The target is a DNA-binding transcriptional regulator of the MarR family.

Target sequence: MPGMNQNDPTQTSVTNEPHAPSLGMLITMVRSEIVRAIEAALASQGLDLSFTQYLILKKSQQLGPVSATELARSVELDGGAMTRQLDQLERKGYLRRSPHEQDRRALRIELTEAGSTVWQNTASVCSERVMAAAQRSMNPAEQAQLHDYLERMLQALRDKN

Starting binder: GATDAELEGLRKDAIKRLKPMFKELYAMAGGNPNAVEMLNDAYKNSLKTIDAKAQKGKTKGMSYDEVKASLDEFLAVAYAIAVQQIENIKAQ

Structure prediction before any mutation:
């Protein structure tokens, strides 16, 4: 939820701790650096994929064949943005759309063999390397604790919304 | 569906085919360190994918022909993608 810290005078007032952003700001900054690092890693391996396209491939692999609506929800895109991304990924040969067998008004999204291969052989490895580098100063217990904290925060926010 | 012996044969044949395929790909990489690193990862993950497809054939009761087709397609697609990736990396 943005805005709780956007116009807070205490956050904009001068302190003697110029590198002490709030927890919310740290989460935003870490996310931005992860996105940048994943896109750079994908490019270094010859993949023409944005972070959004990487995430769509990831969710498609995890969920298997799904409706376009469910996929859009899982990557937090509106319907128009999802359609544009699906058009691009289909042109790249990484996924296909077909009518749902039980509901002809629904679209069924699934990875092609090329999409599955790109994900398994390259894209997932890029993200694993980025996340390992981001956590390299943490031991396994600390990594598990960080994951638990973030998951609890996420669940608390989703329960109220 | 395919027998366990048939599935093991298909798995072993696909792995055997990976070696000459990757020998050619490494030659195309021409010693480029990023391309070699990409190929090292692709080889390891290709072994895992071959194992997974053979296991899926067993757990889903797939025919010999279905599993063979899945493995043949994977190898062809993996080769094509790797060639493109090598060229893109070397152009950087």
């Amino acid at each position: 939820m943005p805005g709780m810290n956007q116009n807070d005078p205490t956050q904009t007032s001068v302190t003697n701790e110029p590198h002490a952003p709030s927890l919310g700001m740290l989460i935003t900054m870490v996310r931005s650096e992860i996105v940048r690092a994943i896109e750079a890693a994908l490019a270094s391996q010859g993949l023409d994929l944005s972070f959004t396209q990487y995430l769509i491939l990831k969710k498609s692999q995890q969920l298997g064949p799904v409706s376009a609506t469910e996929l859009a929800r899982s990557v937090e895109l509106d319907g128009g943005a999802m359609t544009r991304q699906l058009d691009q990924l289909e042109r790249k040969g990484y996924l296909r759309r077909s009518p749902h067998e039980q509901d002809r008004r629904a679209l069924r999204i699934e990875l092609t063999e090329a999409g599955s291969t790109v994900w398994q052989n390259t894209a997932s490895v890029c993200s694993e390397r980025v996340m390992a580098a981001a956590q390299r100063s943490m031991n396994p217990a600390e990594q598990a604790q960080l994951h638990d904290y973030l998951e609890r925060m996420l669940q608390a926010l989703r329960d109220k919304n | 569906g395919a027998t366990d012996a048939e599935l093991e044969g298909l798995r072993k044949d696909a792995i055997k085919r990976l070696k000459p395929m990757f020998k050619e790909l490494y030659a195309m990489a021409g010693g480029n360190p990023n391309a070699v690193e990409m190929l090292n990862d692709a080889y390891k993950n290709s072994l895992k994918t071959i194992d997974a497809k053979a296991q899926k054939g067993k757990t889903k009761g797939m025919s010999y022909d279905e599993v063979k087709a899945s493995l043949d397609e994977f190898l062809a697609v993996a080769y094509a993608i790797a060639v493109q990736q090598i060229e893109n990396i070397k152009a950087q």

All structures and binding outcomes here are predictions from computer-modelled interfaces, not measurements.

Step 1. On the binder's second helix, D41 touches target V125 and forms a salt bridge with R129, while T49 hydrogen-bonds to target Q120. What do D41E and T49I do to the starting design?

Result: The variant badly underperforms in silico, with no reliable bound structure. Isoleucine lacks threonine's hydroxyl and glutamate reaches farther than aspartate, so either could upset a polar contact. The starting design remains the template, the best so far, on which each step builds.

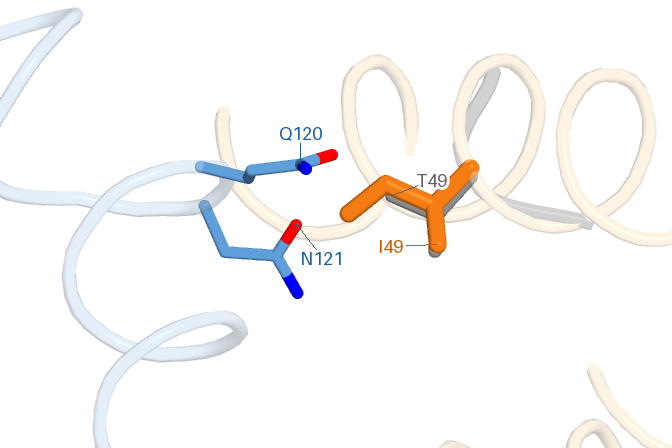
T49I near target Q120 and N121, overlaid on the earlier pose, with the old side chain gray, the new one orange and target residues blue. Dashes in these pictures mark polar contacts in a single prediction; the text follows the consensus of the predictions, so the two can differ.

Step 2. On the third helix, A78 grazes target T117 and N121, and I81 rests against A114, T117 and V118. How do A78L and I81V fare?

Result: They underperform heavily in silico and cannot be placed dependably on the target. Leucine may need more room than position 78 offers, though valine also trims a hydrophobic contact.

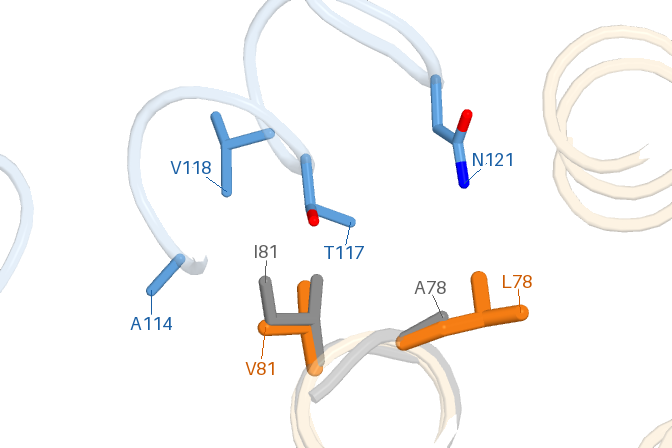
A78L and I81V overlaid on the earlier pose, near target A114, T117, V118 and N121.

Step 3. The second helix's E37 forms a salt bridge with target R129, and M38 leans on target Q45. What happens with E37N and M38W?

Result: The pair underperforms by a wide margin in silico, leaving the binding mode unresolved. Both the lost charge and tryptophan's rigid bulk are plausible causes.

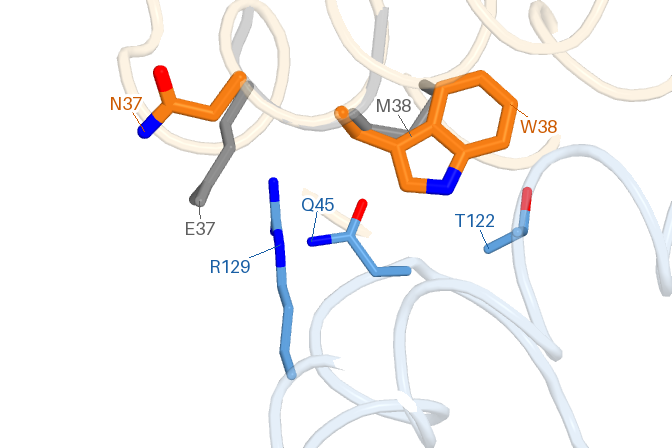
E37N and M38W overlaid on the earlier pose, near target Q45, T122 and R129.

Step 4. The binder's K53 makes a salt bridge with target E113, and F74 brushes E113, T117 and N121. What about K53E with F74Y?

Result: In silico, this underperforms severely, and no convincing complex emerges. Glutamate would face another negative charge, although tyrosine's added hydroxyl may also matter.

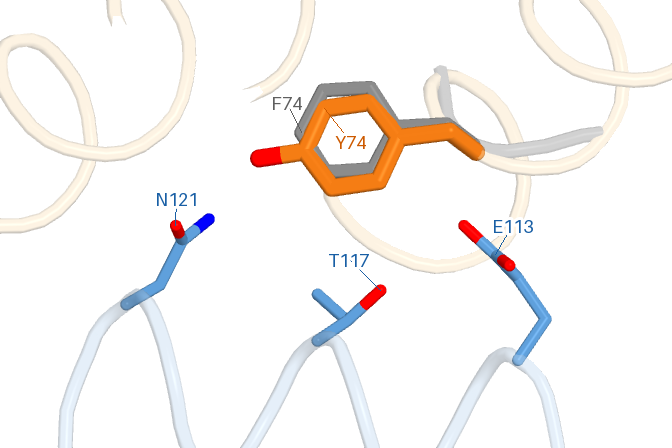
F74Y overlaid on the earlier pose, near target E113, T117 and N121.

Step 5. E37 pairs with target R129, while the binder's N45 lies against target Q120 and N121, hydrogen-bonding to the Q120 backbone. How do E37Q and N45G compare?

Result: They greatly underperform in silico, without a trustworthy pose. Glutamine cannot form the salt bridge, and glycine removes a side chain and tends to loosen helices. Either could be responsible.

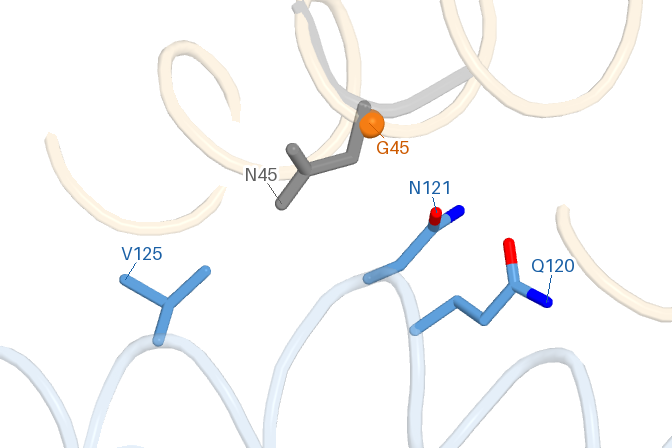
N45G overlaid on the earlier pose, near target Q120, N121 and V125.

Step 6. V77, on the third helix, sits against target E113, A114 and T117, and the binder's terminal Q92 hydrogen-bonds to the target's A43 backbone. What follows from V77Y and Q92I?

Result: The design sharply underperforms in silico, its placement uncertain. Tyrosine may be too large for valine's spot, and isoleucine's side chain cannot hydrogen-bond.

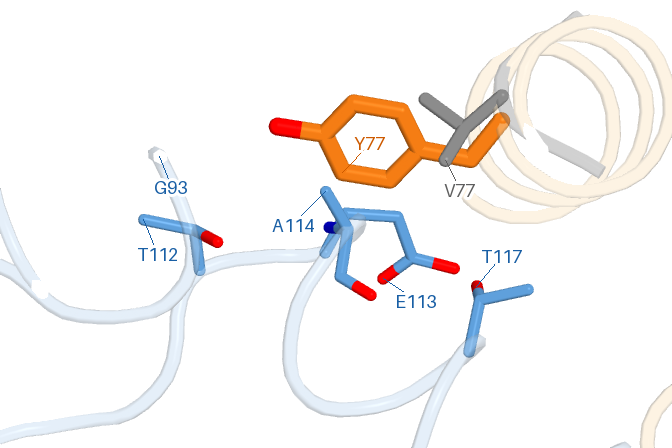
V77Y overlaid on the earlier pose, near target G93, T112, E113, A114 and T117.

Step 7. K53 pairs with target E113, and I81 covers target A114, T117 and V118. What is the effect of K53P and I81F?

Result: No credible complex is predicted, and the variant underperforms badly in silico. Proline may distort the second helix, while phenylalanine could crowd the target.

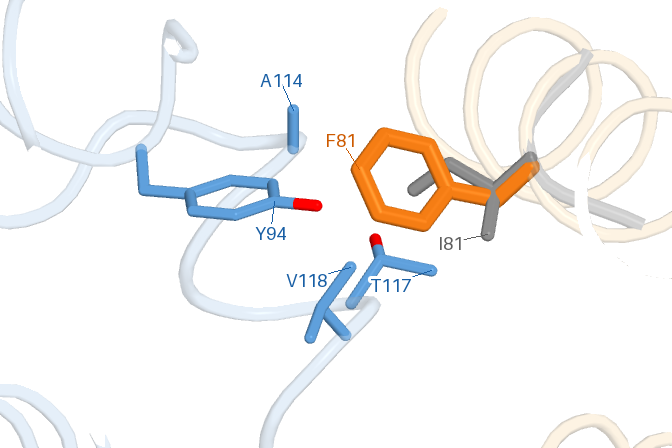
I81F overlaid on the earlier pose, near target Y94, A114, T117 and V118.

Step 8. Near the end of the third helix, I89 contacts target Q45. How does I89Y do alone?

Result: This one change is enough to underperform severely in silico, with no settled pose. A long aromatic side chain probably fits poorly where a compact one sat, so the template is still the starting design.

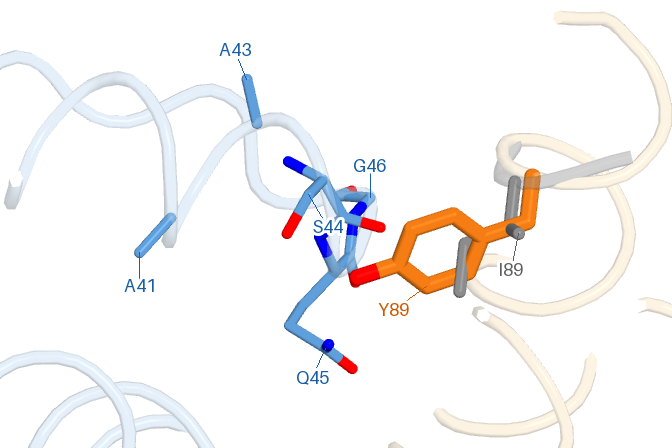
I89Y overlaid on the earlier pose, near target A41, A43, S44, Q45 and G46.

Step 9. I15, on the first helix, makes no lasting target contact, while K53 has its salt bridge to target E113. What do I15V and K53L bring?

Result: The pair strongly outperforms in silico and becomes the template. Neither new residue consistently touches the target, and the salt bridge is gone. Elsewhere, binder N34 meets target S44, M38 reaches T122, and D41 hydrogen-bonds to Q45. The binder may settle differently, but contacts at the changed positions do not explain the gain.

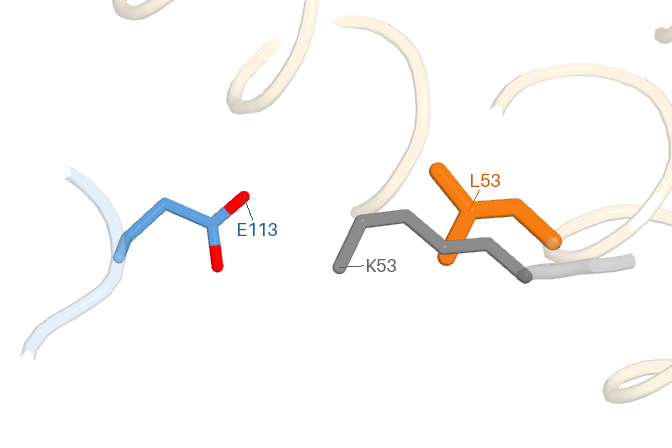
K53L beside target E113.

Step 10. On the third helix, E73 touches the like-charged target E113. Q85 touches target L47 and hydrogen-bonds to T122 and the Q45 backbone. What comes of E73K and Q85L?

Result: The variant outperforms in silico, and both changes carry forward. K73 still touches E113, without a salt bridge, and L85 nestles against target G46, L47 and T122. Relief of charge repulsion, better hydrophobic packing or both could account for it.

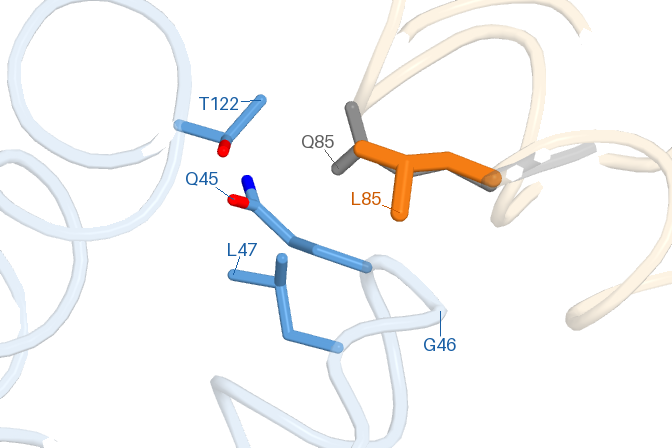
Q85L among target Q45, G46, L47 and T122.

Step 11. The template's L53 has no persistent contact with the target. What does L53K, a return to the original residue, do?

Result: Lysine outperforms leucine in silico and joins the template. The salt bridge to target E113 returns, the likely reason. Binder E37 and the M38 backbone also gain hydrogen bonds to target Q45, while M38 leaves T122. This casts doubt on leucine's role in step 9 and hints at I15V, which is never tested alone.

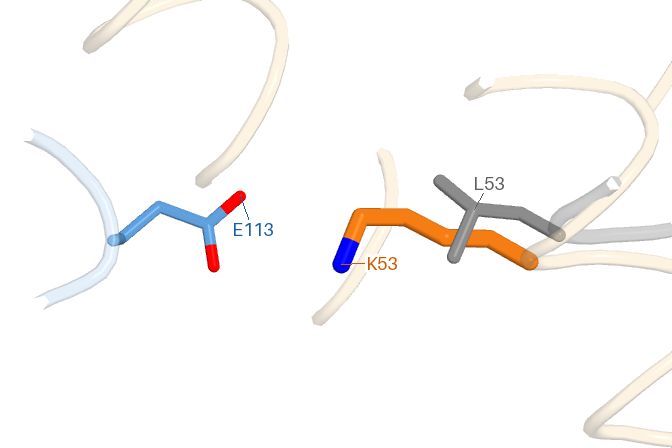
L53K beside target E113.

Step 12. A78 only skims target T117 and N121, and L85 lies against target G46, L47 and T122. How do A78R and L85I fare?

Result: Together they underperform by a large margin in silico. R78 presses on N121, and I85 keeps only L47. Binder M38 loses its packing with target Q45, N45 its packing with Q120, and S46 its hydrogen bond to N121. Arginine may wedge the helices away, or isoleucine's different branching may fit poorly.

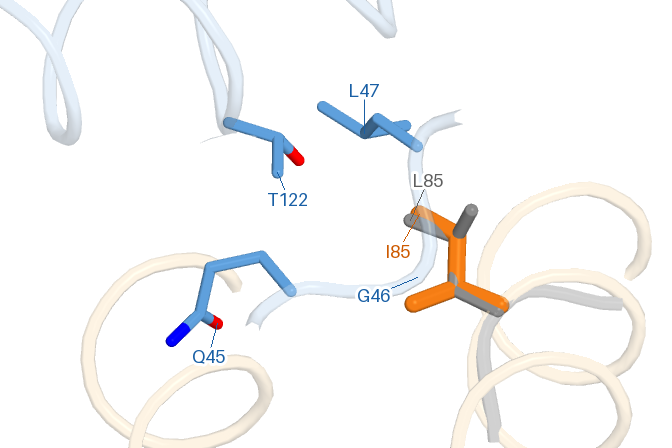
L85I among target Q45, G46, L47 and T122.

Step 13. I81 sits on target A114, T117 and V118, and Q92 hydrogen-bonds to the target's A43 backbone. What happens with I81S and Q92D?

Result: They underperform in silico. S81 hardly reaches T117 and V118, D92 has no stable contact, and binder D41 slips off target V125. Serine is probably too small and polar for this patch, but the lost hydrogen bond could contribute too.

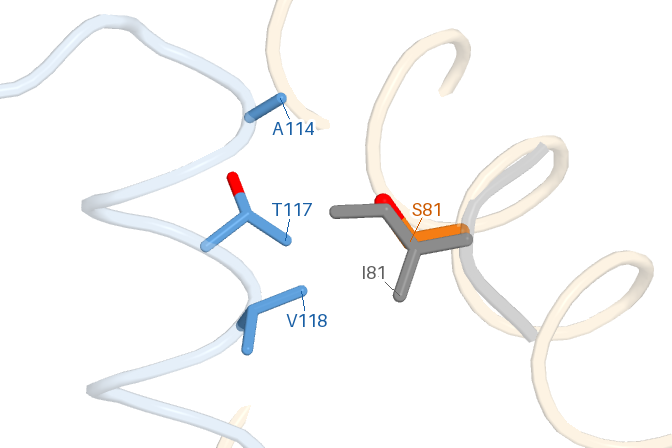
I81S near target A114, T117 and V118.

Step 14. I81 again starts against target A114, T117 and V118. What does I81V do by itself?

Result: It roughly matches the template in silico, so isoleucine stays. Valine reaches the same residues, although binder V77 loses touch with T117. A slightly smaller hydrophobic side chain seems sufficient, making A78L the likelier problem in step 2, albeit on a different template.

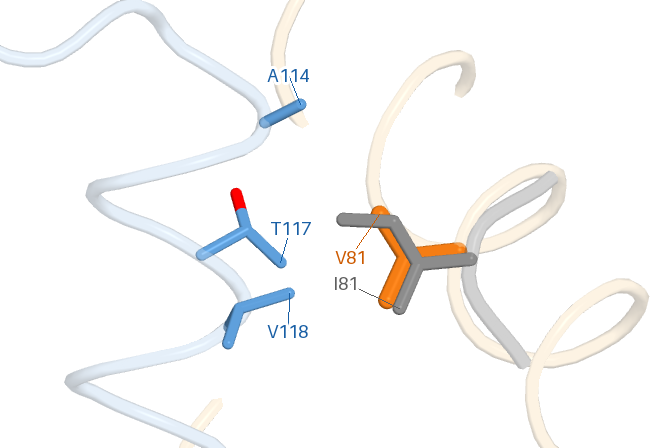
I81V near target A114, T117 and V118.

Step 15. On the second helix, D41 touches target V125 and pairs with R129, and S46 hydrogen-bonds to target N121. What about D41E with S46H?

Result: The combination greatly underperforms in silico. E41 retains its contacts, and H46 keeps the hydrogen bond while also pressing against N121. However, binder E37 and M38 lose their hydrogen bonds to target Q45, and V77 loses T117. One or both larger side chains may nudge the binder out of position.

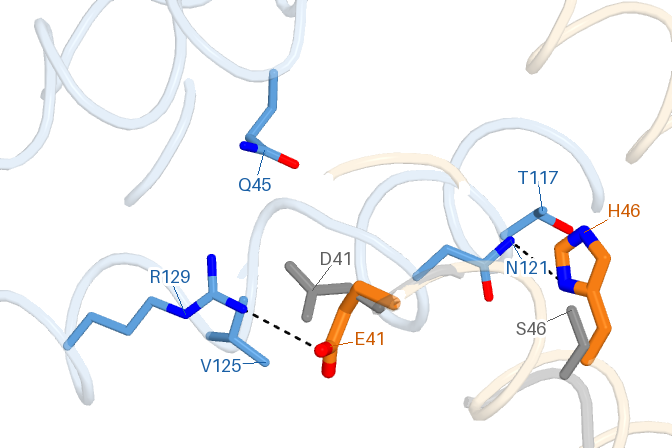
D41E and S46H with target Q45, T117, N121, V125 and R129.

The best design overall comes from step 11. It carries I15V, E73K and Q85L, and far outperforms the starting design in silico, with a confidently predicted interface.

Final binder: GATDAELEGLRKDAVKRLKPMFKELYAMAGGNPNAVEMLNDAYKNSLKTIDAKAQKGKTKGMSYDEVKASLDKFLAVAYAIAVQLIENIKAQ

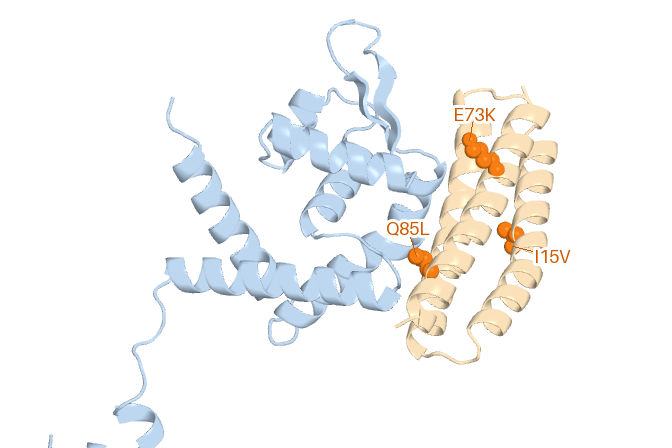
The final complex, with the target pale blue, the binder pale orange and side chains that differ from the start as orange spheres.

The predictions favor a binder whose second helix supplies charged and polar contacts: acidic E37 and D41 toward target R129, modestly sized N45, S46 and T49 toward Q120 and N121, and K53 opposite E113. Its third helix supplies compact hydrophobic side chains: V77 and isoleucine or valine at 81 over target A114, T117 and V118, L85 against G46, L47 and T122, and I89 beside Q45 and G46. Binder N88 and Q92 add hydrogen bonds to the target backbone. The favored design also has lysine rather than glutamate at 73, near E113, and valine at 15, away from the interface.

The predictions argue against tyrosine at 89. More tentatively, because these changes come in pairs, they argue against enlarging binder positions 38, 41, 46, 77, 78 or 81, removing the charge at 37, or placing a negative charge near target E113.